Designing an antibody Fv against an AsnC family transcriptional regulator

The target is an AsnC family transcriptional regulator from Hyphomicrobiales, possibly one domain of it: MKCVFVQLRCVPGKTYEVADEIYKREIASELFSTSGDFDLLMKLYVDDGVDIGKYINDNILDIAGISRSLTTLTFKAF

The starting Fv, with VH and VL each numbered sequentially: VH: QVQLLQSGAELVRPGASVTLSCKASGYIFIAYAIHWVKQTPVRGLDWIGAFYHVLDEAASNQKVKGRAILTADKSSSTAYMELRSLTSEDSAVYYCTRGGGFSGLDVWGTGTTVTVSS VL: DVLMTQTPLSLPVSLGGQASISCRSSQSLVDSSGINYLEWYLQKPGQSPKLLIYKGSTRASGVPDRFSGSGSGTDFTLKISRVETEDLGVYYCFQSDYEPRTFGGGTKLEIK

Computed backbone of the complex, before any changes:
Amino acid sequence: MKCVFVQLRCVPGKTYEVADEIYKREIASELFSTSGDFDLLMKLYVDDGVDIGKYINDNILDIAGISRSLTTLTFKAF
Amino acid sequence: QVQLLQSGAELVRPGASVTLSCKASGYIFIAYAIHWVKQTPVRGLDWIGAFYHVLDEAASNQKVKGRAILTADKSSSTAYMELRSLTSEDSAVYYCTRGGGFSGLDVWGTGTTVTVSS
Amino acid sequence: DVLMTQTPLSLPVSLGGQASISCRSSQSLVDSSGINYLEWYLQKPGQSPKLLIYKGSTRASGVPDRFSGSGSGTDFTLKISRVETEDLGVYYCFQSDYEPRTFGGGTKLEIK
């Protein structure tokens, strides 16, 4: 499995609704509210051989209330 | 290969407690929640609850609220269910399974038979 | 609690025939994105349950295409074409939209 981080900016007032949908989908291993340019930081694992970009689009980015996203692939854990 | 290895059969008396274990292997343990399902011939399958790693919290069916304690040990990749104050109605096969939500419950343990007898 | 009602409770079929199992939920299981939190499981005798269908209509890995799920919201159907002996067992629908998550009562598929 590959470890992926996704940061989400939410429509004002929608952050908790977006977080609740992410919980219901059971796709995140960790989820935090954050300060700065994004509102949520999510850690997830994607099976090897899966198209990560398509996976994020199909399982996360269709949630109403997301205005921007940034996906960070990881290569090595220290 | 992805596996959930469940602890062996339990024979217990009414009023006692039992702890069932579910050891995960072949995948990253925190990538999926662990769900617990009870099976009896009369009622079929009943969802007991889940431990959600993302929340570091459990949720349980109201039917067992206060008696079922769901935990996980990330260092050993093992989930636990403790059932307290057992009655004959708790005699069942208990499964652990991973997933839920968008994944479905895609991997199941082989089940642990609990027999509560006086 | 969301009530999941399966019909029929027992379904005799001929080998090579078709089977159709209905599942009705007391609450809508579709979200705002059009995703149905409805799954189908088969439990063969002496075995653990096995995931067949998730999201209402998506076949799990390794499940033959003679299994198909359809429906949305409150009414769902599992269809099995060309029934084989390995398809025999008890089928359960399951909703994962509301806590507590709930199973249907089961449908026993058997040879007539």

All structures and binding outcomes here come from prediction, not measurement.

Mutant 1. Against the running best, here the starting Fv, the VL S33Y variant is predicted to lose heavily on affinity. This CDR-L1 serine hydrogen-bonds to target R25 and the backbone of target D62. Tyrosine yields no reliable model of the complex, perhaps because this Fv cannot accommodate the ring.

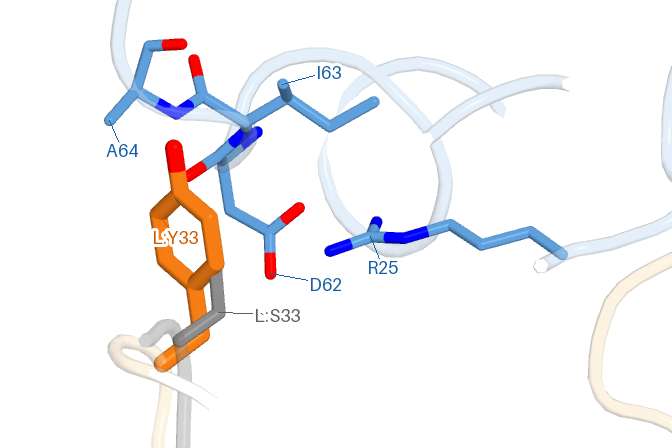
VL S33Y overlaid on the earlier pose near target R25, D62, I63 and A64, with the old side chain gray, the new one orange and target residues blue. Dashes in these pictures mark polar contacts in a single prediction; only those that persist from model to model count as bonds in the text.

Mutant 2. With VL D31E, S33E and Y37M in place, the binder is expected to bind far worse. VL D31 pairs with target R25 but sits near target E21, while VL Y37 hydrogen-bonds to that glutamate and rests on target K24. No dependable pose emerges. Extra negative charge may repel target E21 and D62, though the three changes cannot be separated.

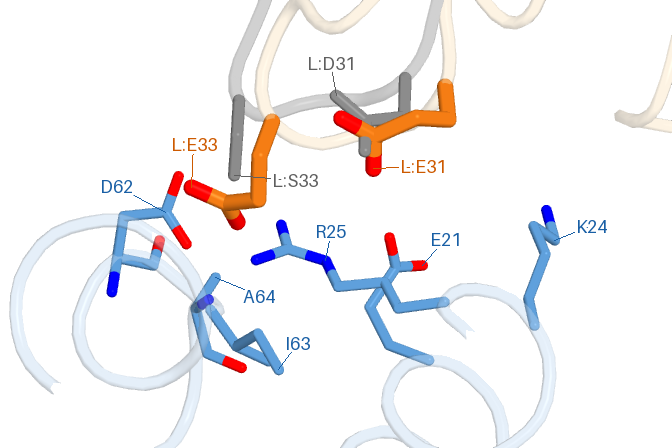
VL S33E and D31E overlaid near target E21, R25 and D62.

Mutant 3. The predicted effect of VH G100K on binding is a large decrease. This CDR-H3 glycine only grazes target R25 and E26, yet the lysine mutant cannot be placed with confidence. Glycine may matter for the space it leaves or the loop shape it permits.

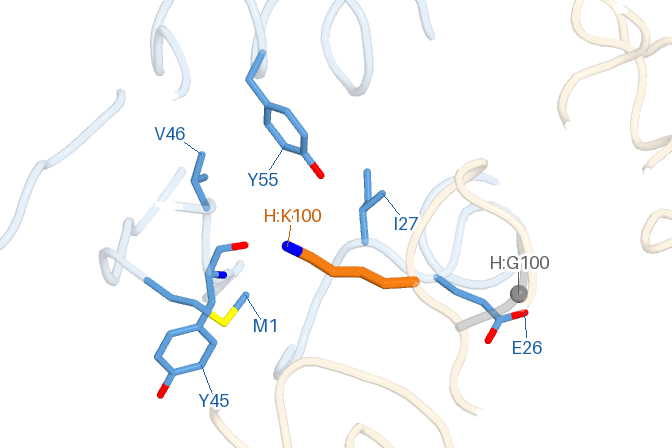
VH G100K overlaid near target E26, I27 and Y45.

Mutant 4. Against the running best, VH G99L loses badly on computed affinity. This neighboring glycine just brushes target E26, and leucine leaves the binding mode uncertain. A bulky side chain could crowd the binder residues gathered around that glutamate.

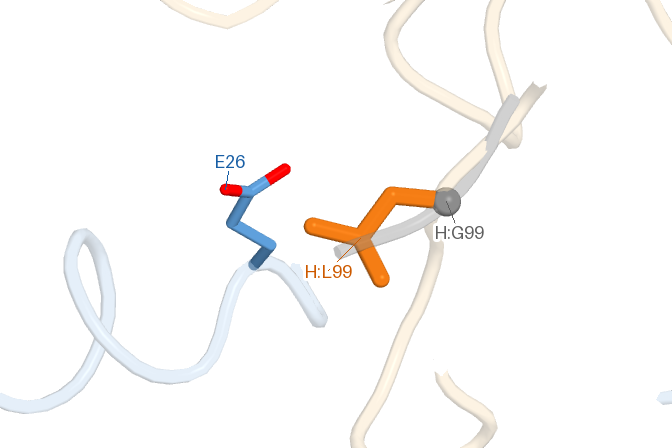
VH G99L beside target E26.

Mutant 5. With VH L55R in place, the binder is predicted to bind better, and this becomes the running best. Both residues lie against target Y23 from CDR-H2. Arginine's long stem can preserve packing, while its positive tip may suit the nearby target D20.

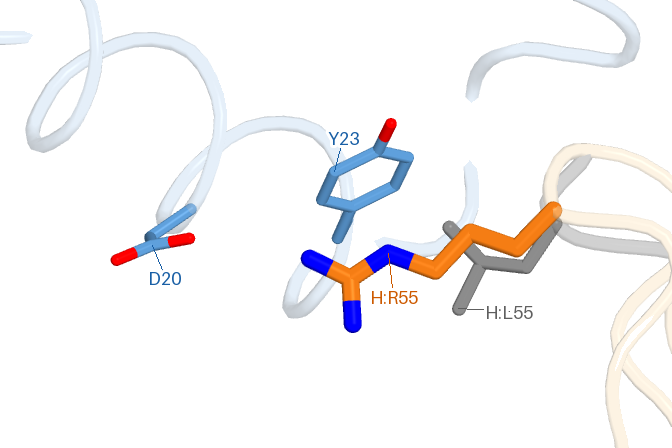
VH L55R beside target D20 and Y23.

Mutant 6. For VH V54L, modelled binding shows a large decrease. In CDR-H2, valine fits against target Y23, A28, S29 and E30. Leucine gives up target A28 and S29 and reaches L31, suggesting that this spot selects for shape as well as hydrophobicity.

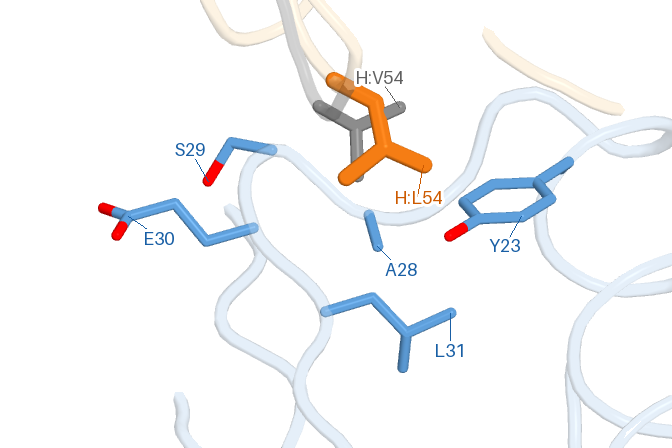
VH V54L with target Y23, A28, S29, E30 and L31.

Mutant 7. Against the running best, VL S33Y wins on predicted affinity and is carried forward. Serine's hydrogen bond to the target D62 backbone gives way to one with the A64 backbone, and the ring packs against target E21, I63 and A64. This apparently outweighs three lost polar links: VH H35 to target E26, VL D31 to target R25, and VL Y37 to target E21. Only VH L55R distinguishes this sequence from mutant 1, so background matters, although the contacts do not explain the reversal.

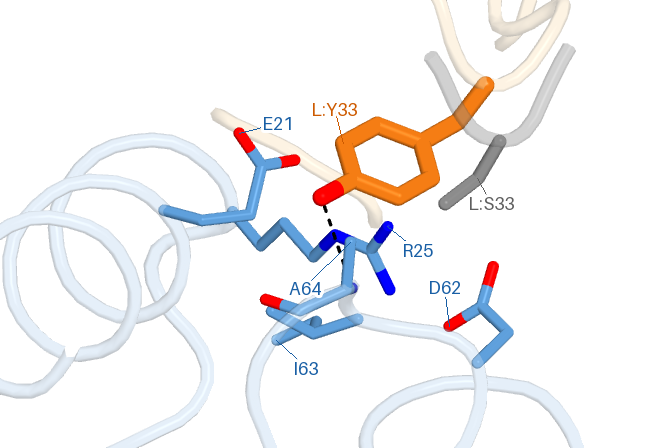
VL S33Y with target E21, D62, I63 and A64.

Mutant 8. With VH Y52E, VH F102Y and VL Y37W in place, binding is expected to be far weaker. The original rings contact target E26, target R25 and N59, and target K24, respectively. The mutant has no trustworthy pose. Placing an acid beside target E26 could be costly, but so could enlarging either of the other rings.

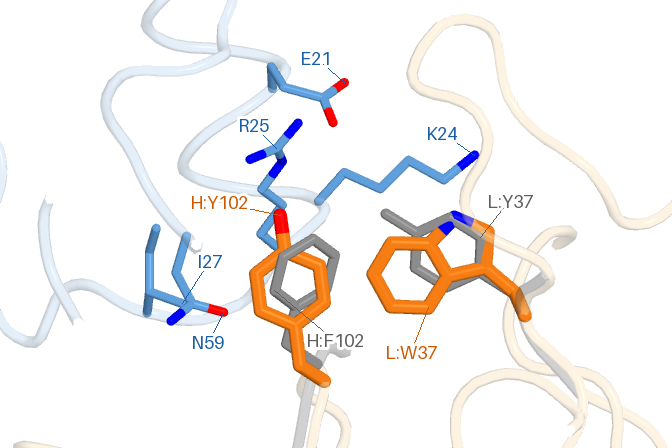
VH F102Y and VL Y37W overlaid near target K24, R25 and N59.

Mutant 9. The computed effect of VH I28F on binding is a decrease. Both side chains at this CDR-H1 position rest on target M1 and Y45, so the contacts leave the loss unexplained.

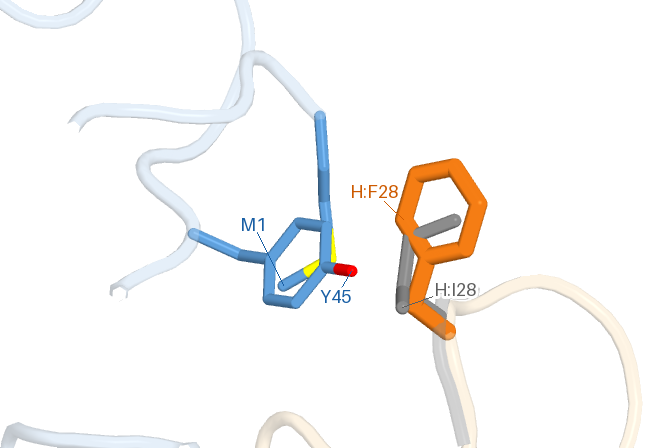
VH I28F beside target M1 and Y45.

Mutant 10. Against the running best, VH G99A loses on predicted affinity. Alanine, like glycine, hardly meets target E26, but that glutamate loses its packing with VH Y52 and its hydrogen bond to the VH G101 backbone. New hydrogen bonds from VH S103 to target E26 and from the VL D97 backbone to target K24 apparently fail to compensate. Even a methyl group seems to disturb this loop.

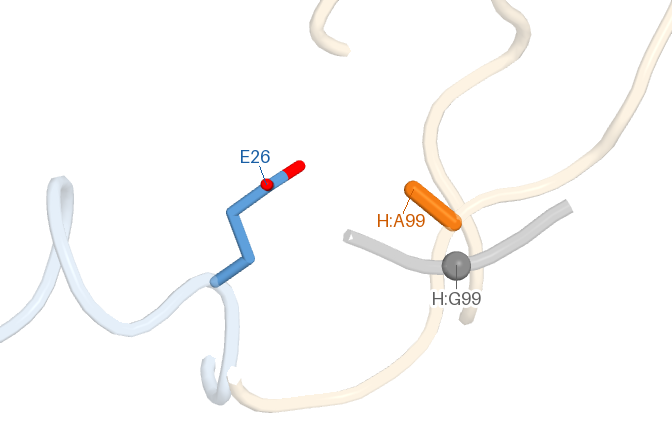
VH G99A beside target E26.

Mutant 11. With VH V54F in place, the binder is modelled as binding far worse. Phenylalanine keeps target Y23, S29 and E30 but loses A28, while VL Y33 gains contact with target D62. Leucine also loses target A28, which suggests that compact valine fits where longer side chains cannot.

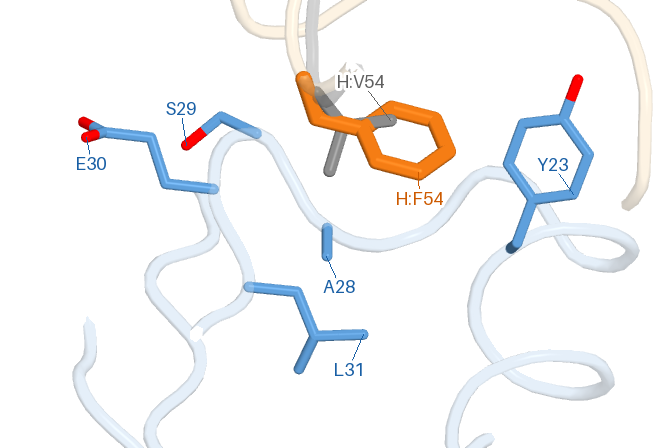
VH V54F with target Y23, A28, S29 and E30.

Mutant 12. For VH V54I, R55Y and G100D together, the prediction is a large decrease in binding. The changes alter both CDR-H2 residues that lie against target Y23 and put an acid near target E26. No credible pose results, and any of the three could be responsible.

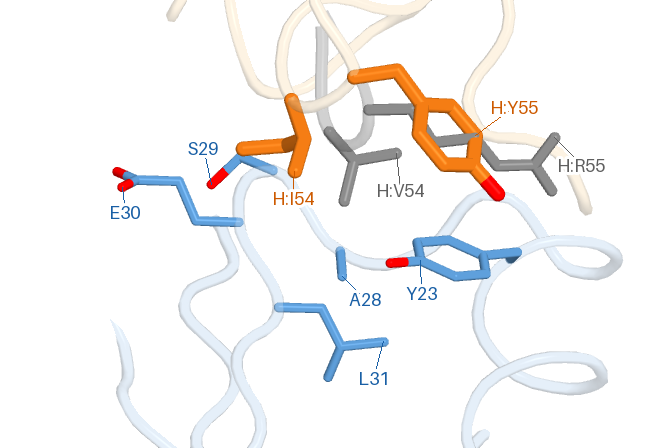
VH V54I and R55Y overlaid near target Y23, A28, S29 and E30.

Mutant 13. Against the running best, the variant with VH I30T, VH L105Y and VL S32R wins on computed affinity, and all three changes are kept. In CDR-H1, threonine trades isoleucine's packing against target S29 and Y45 for backbone and side-chain hydrogen bonds to S29. VH position 105 makes no steady target contact before or after, and VL R32 gains only a glancing one with target A64. VH H35 regains its bond to target E26, while VH F102 loses its backbone bond to target R25. Pairing threonine with serine is chemically sensible, but no mutant isolates its contribution.

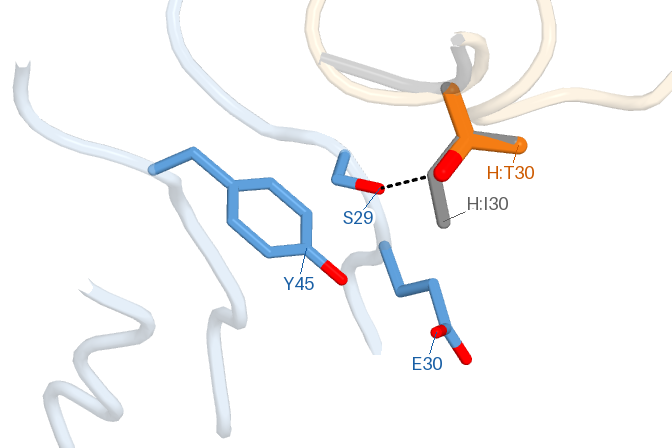
VH I30T with target S29, E30 and Y45.

Mutant 14. With VL Y33S in place, the binder is predicted to bind worse. Serine hydrogen-bonds to target E21 and the A64 backbone, but the ring's packing is gone. VL R32 gains a salt bridge to target E17, while VH T30 loses a bond to target S29 and VH Y32 leaves target M1. This reversion supports the idea that the ring's packing is worth more than another polar contact.

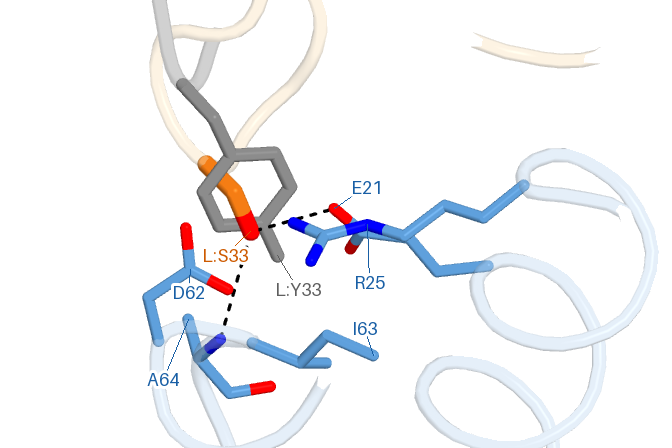
VL Y33S with target E21, I63 and A64.

Mutant 15. The expected effect of VL Y37D on binding is a large decrease. Tyrosine rests against target K24, and aspartate gives no reliable pose. Although an acid might pair with lysine, it lacks the ring's broad surface and could be repelled by target E21.

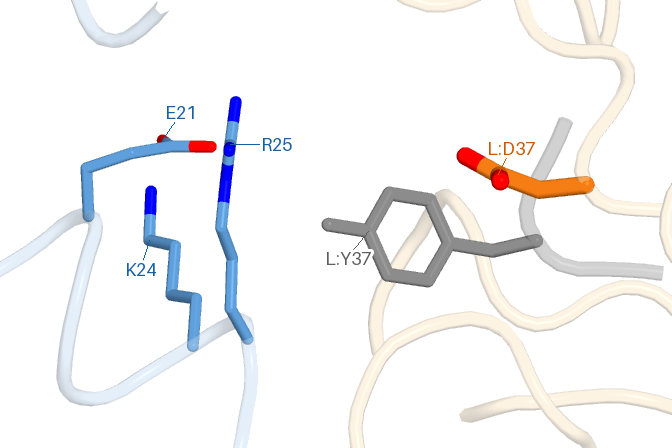
VL Y37D with target E21, K24 and R25.

Mutant 16. Against the running best, the variant with VH T30Y, VL D31H and VL Y33W loses heavily on modelled affinity. VH Y30 packs against target Y45 but forfeits both bonds to target S29. VL H31 removes an acid near target E21 and only skims K24. VL W33 adds packing against target E17 and hydrogen-bonds to E21 instead of A64. Hydrogen bonds also return elsewhere, to target E21, R25 and N59. The cause is unresolved, but new contacts evidently do not guarantee a gain.

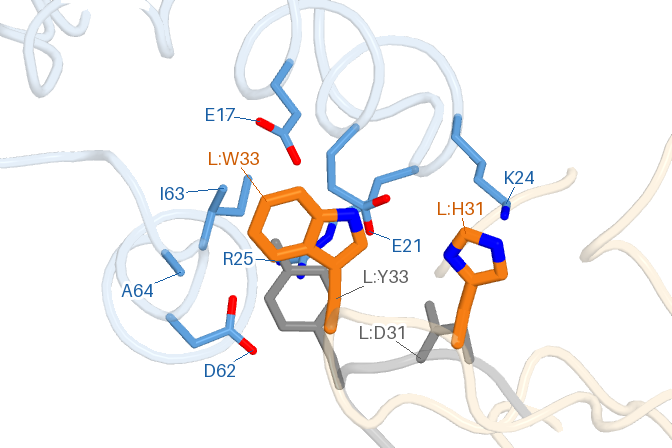
VL Y33W and D31H with target E17, E21, K24 and A64.

Mutant 17. With VH G101D in place, binding is computed to be far weaker. The glycine backbone hydrogen-bonds to target E26, whereas aspartate makes only marginal contact with target R25 and E26. The lost bond and charge repulsion are both plausible costs.

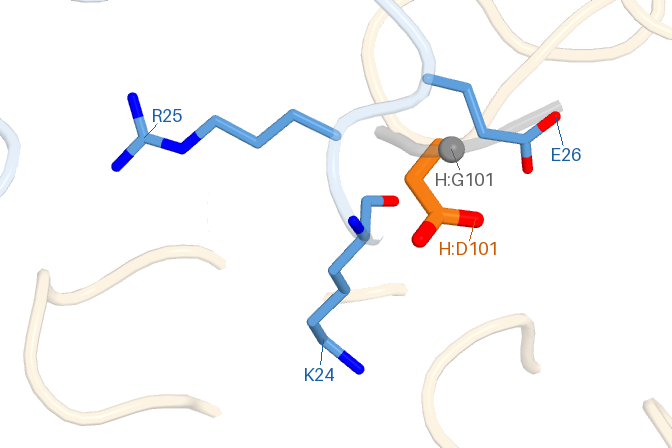
VH G101D with target K24, R25 and E26.

Mutant 18. For VH F102D, predicted binding shows a large decrease. This CDR-H3 phenylalanine covers target R25, I27 and N59. Aspartate instead makes a backbone-to-backbone hydrogen bond with target R25 and another hydrogen bond to target Y55, which seem a poor substitute for aromatic packing.

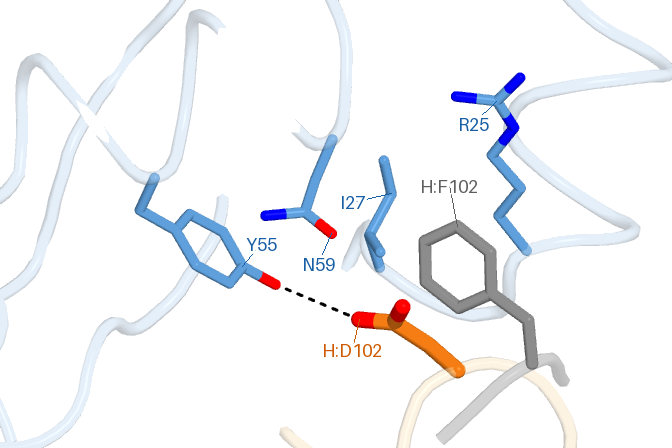
VH F102D with target R25, I27, Y55 and N59.

The overall best is mutant 13, which carries VH I30T, L55R and L105Y with VL S32R and S33Y: VH: QVQLLQSGAELVRPGASVTLSCKASGYIFTAYAIHWVKQTPVRGLDWIGAFYHVRDEAASNQKVKGRAILTADKSSSTAYMELRSLTSEDSAVYYCTRGGGFSGYDVWGTGTTVTVSS VL: DVLMTQTPLSLPVSLGGQASISCRSSQSLVDRYGINYLEWYLQKPGQSPKLLIYKGSTRASGVPDRFSGSGSGTDFTLKISRVETEDLGVYYCFQSDYEPRTFGGGTKLEIK

It is predicted to bind far better than the starting Fv, and its interface is modelled with confidence.

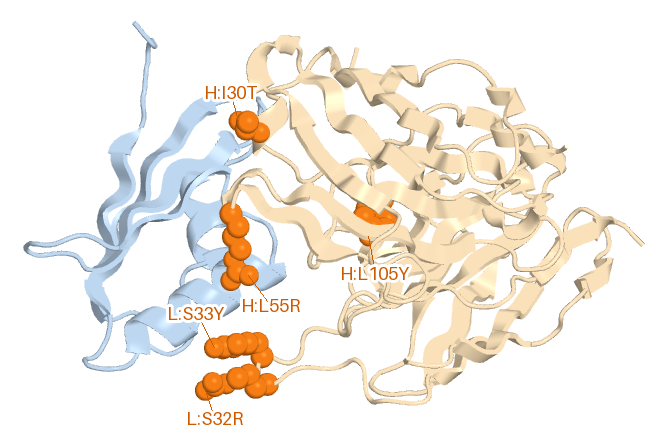
The whole final complex, with the target pale blue, the binder pale orange and side chains that differ from the start as orange spheres.

The predictions favor a binder that surrounds target E26 with hydrogen bonds from VH H35 and the VH G101 backbone, the ring of VH Y52, and a salt bridge from VL R101. They favor aromatic side chains at VH F102, over target R25, I27 and N59, and at VL Y37, against target K24, which also pairs with VL D97. With VH R55 present, tyrosine is preferred to serine at VL 33, where it covers target E21, I63 and A64.

In CDR-H2, the preference is for compact valine at VH 54 and arginine at VH 55, which packs against target Y23 and, in the final model, forms a salt bridge with target D20. In CDR-H1, VH I28 and A31 supply nonpolar contact with target M1 and Y45. Threonine at VH 30 suits target S29, though its benefit is seen only in combination.

The predictions argue against replacing the glycines at VH 99 to 101, enlarging VH 28 or 54, and exchanging the rings at VH 102 or VL 37 for acids.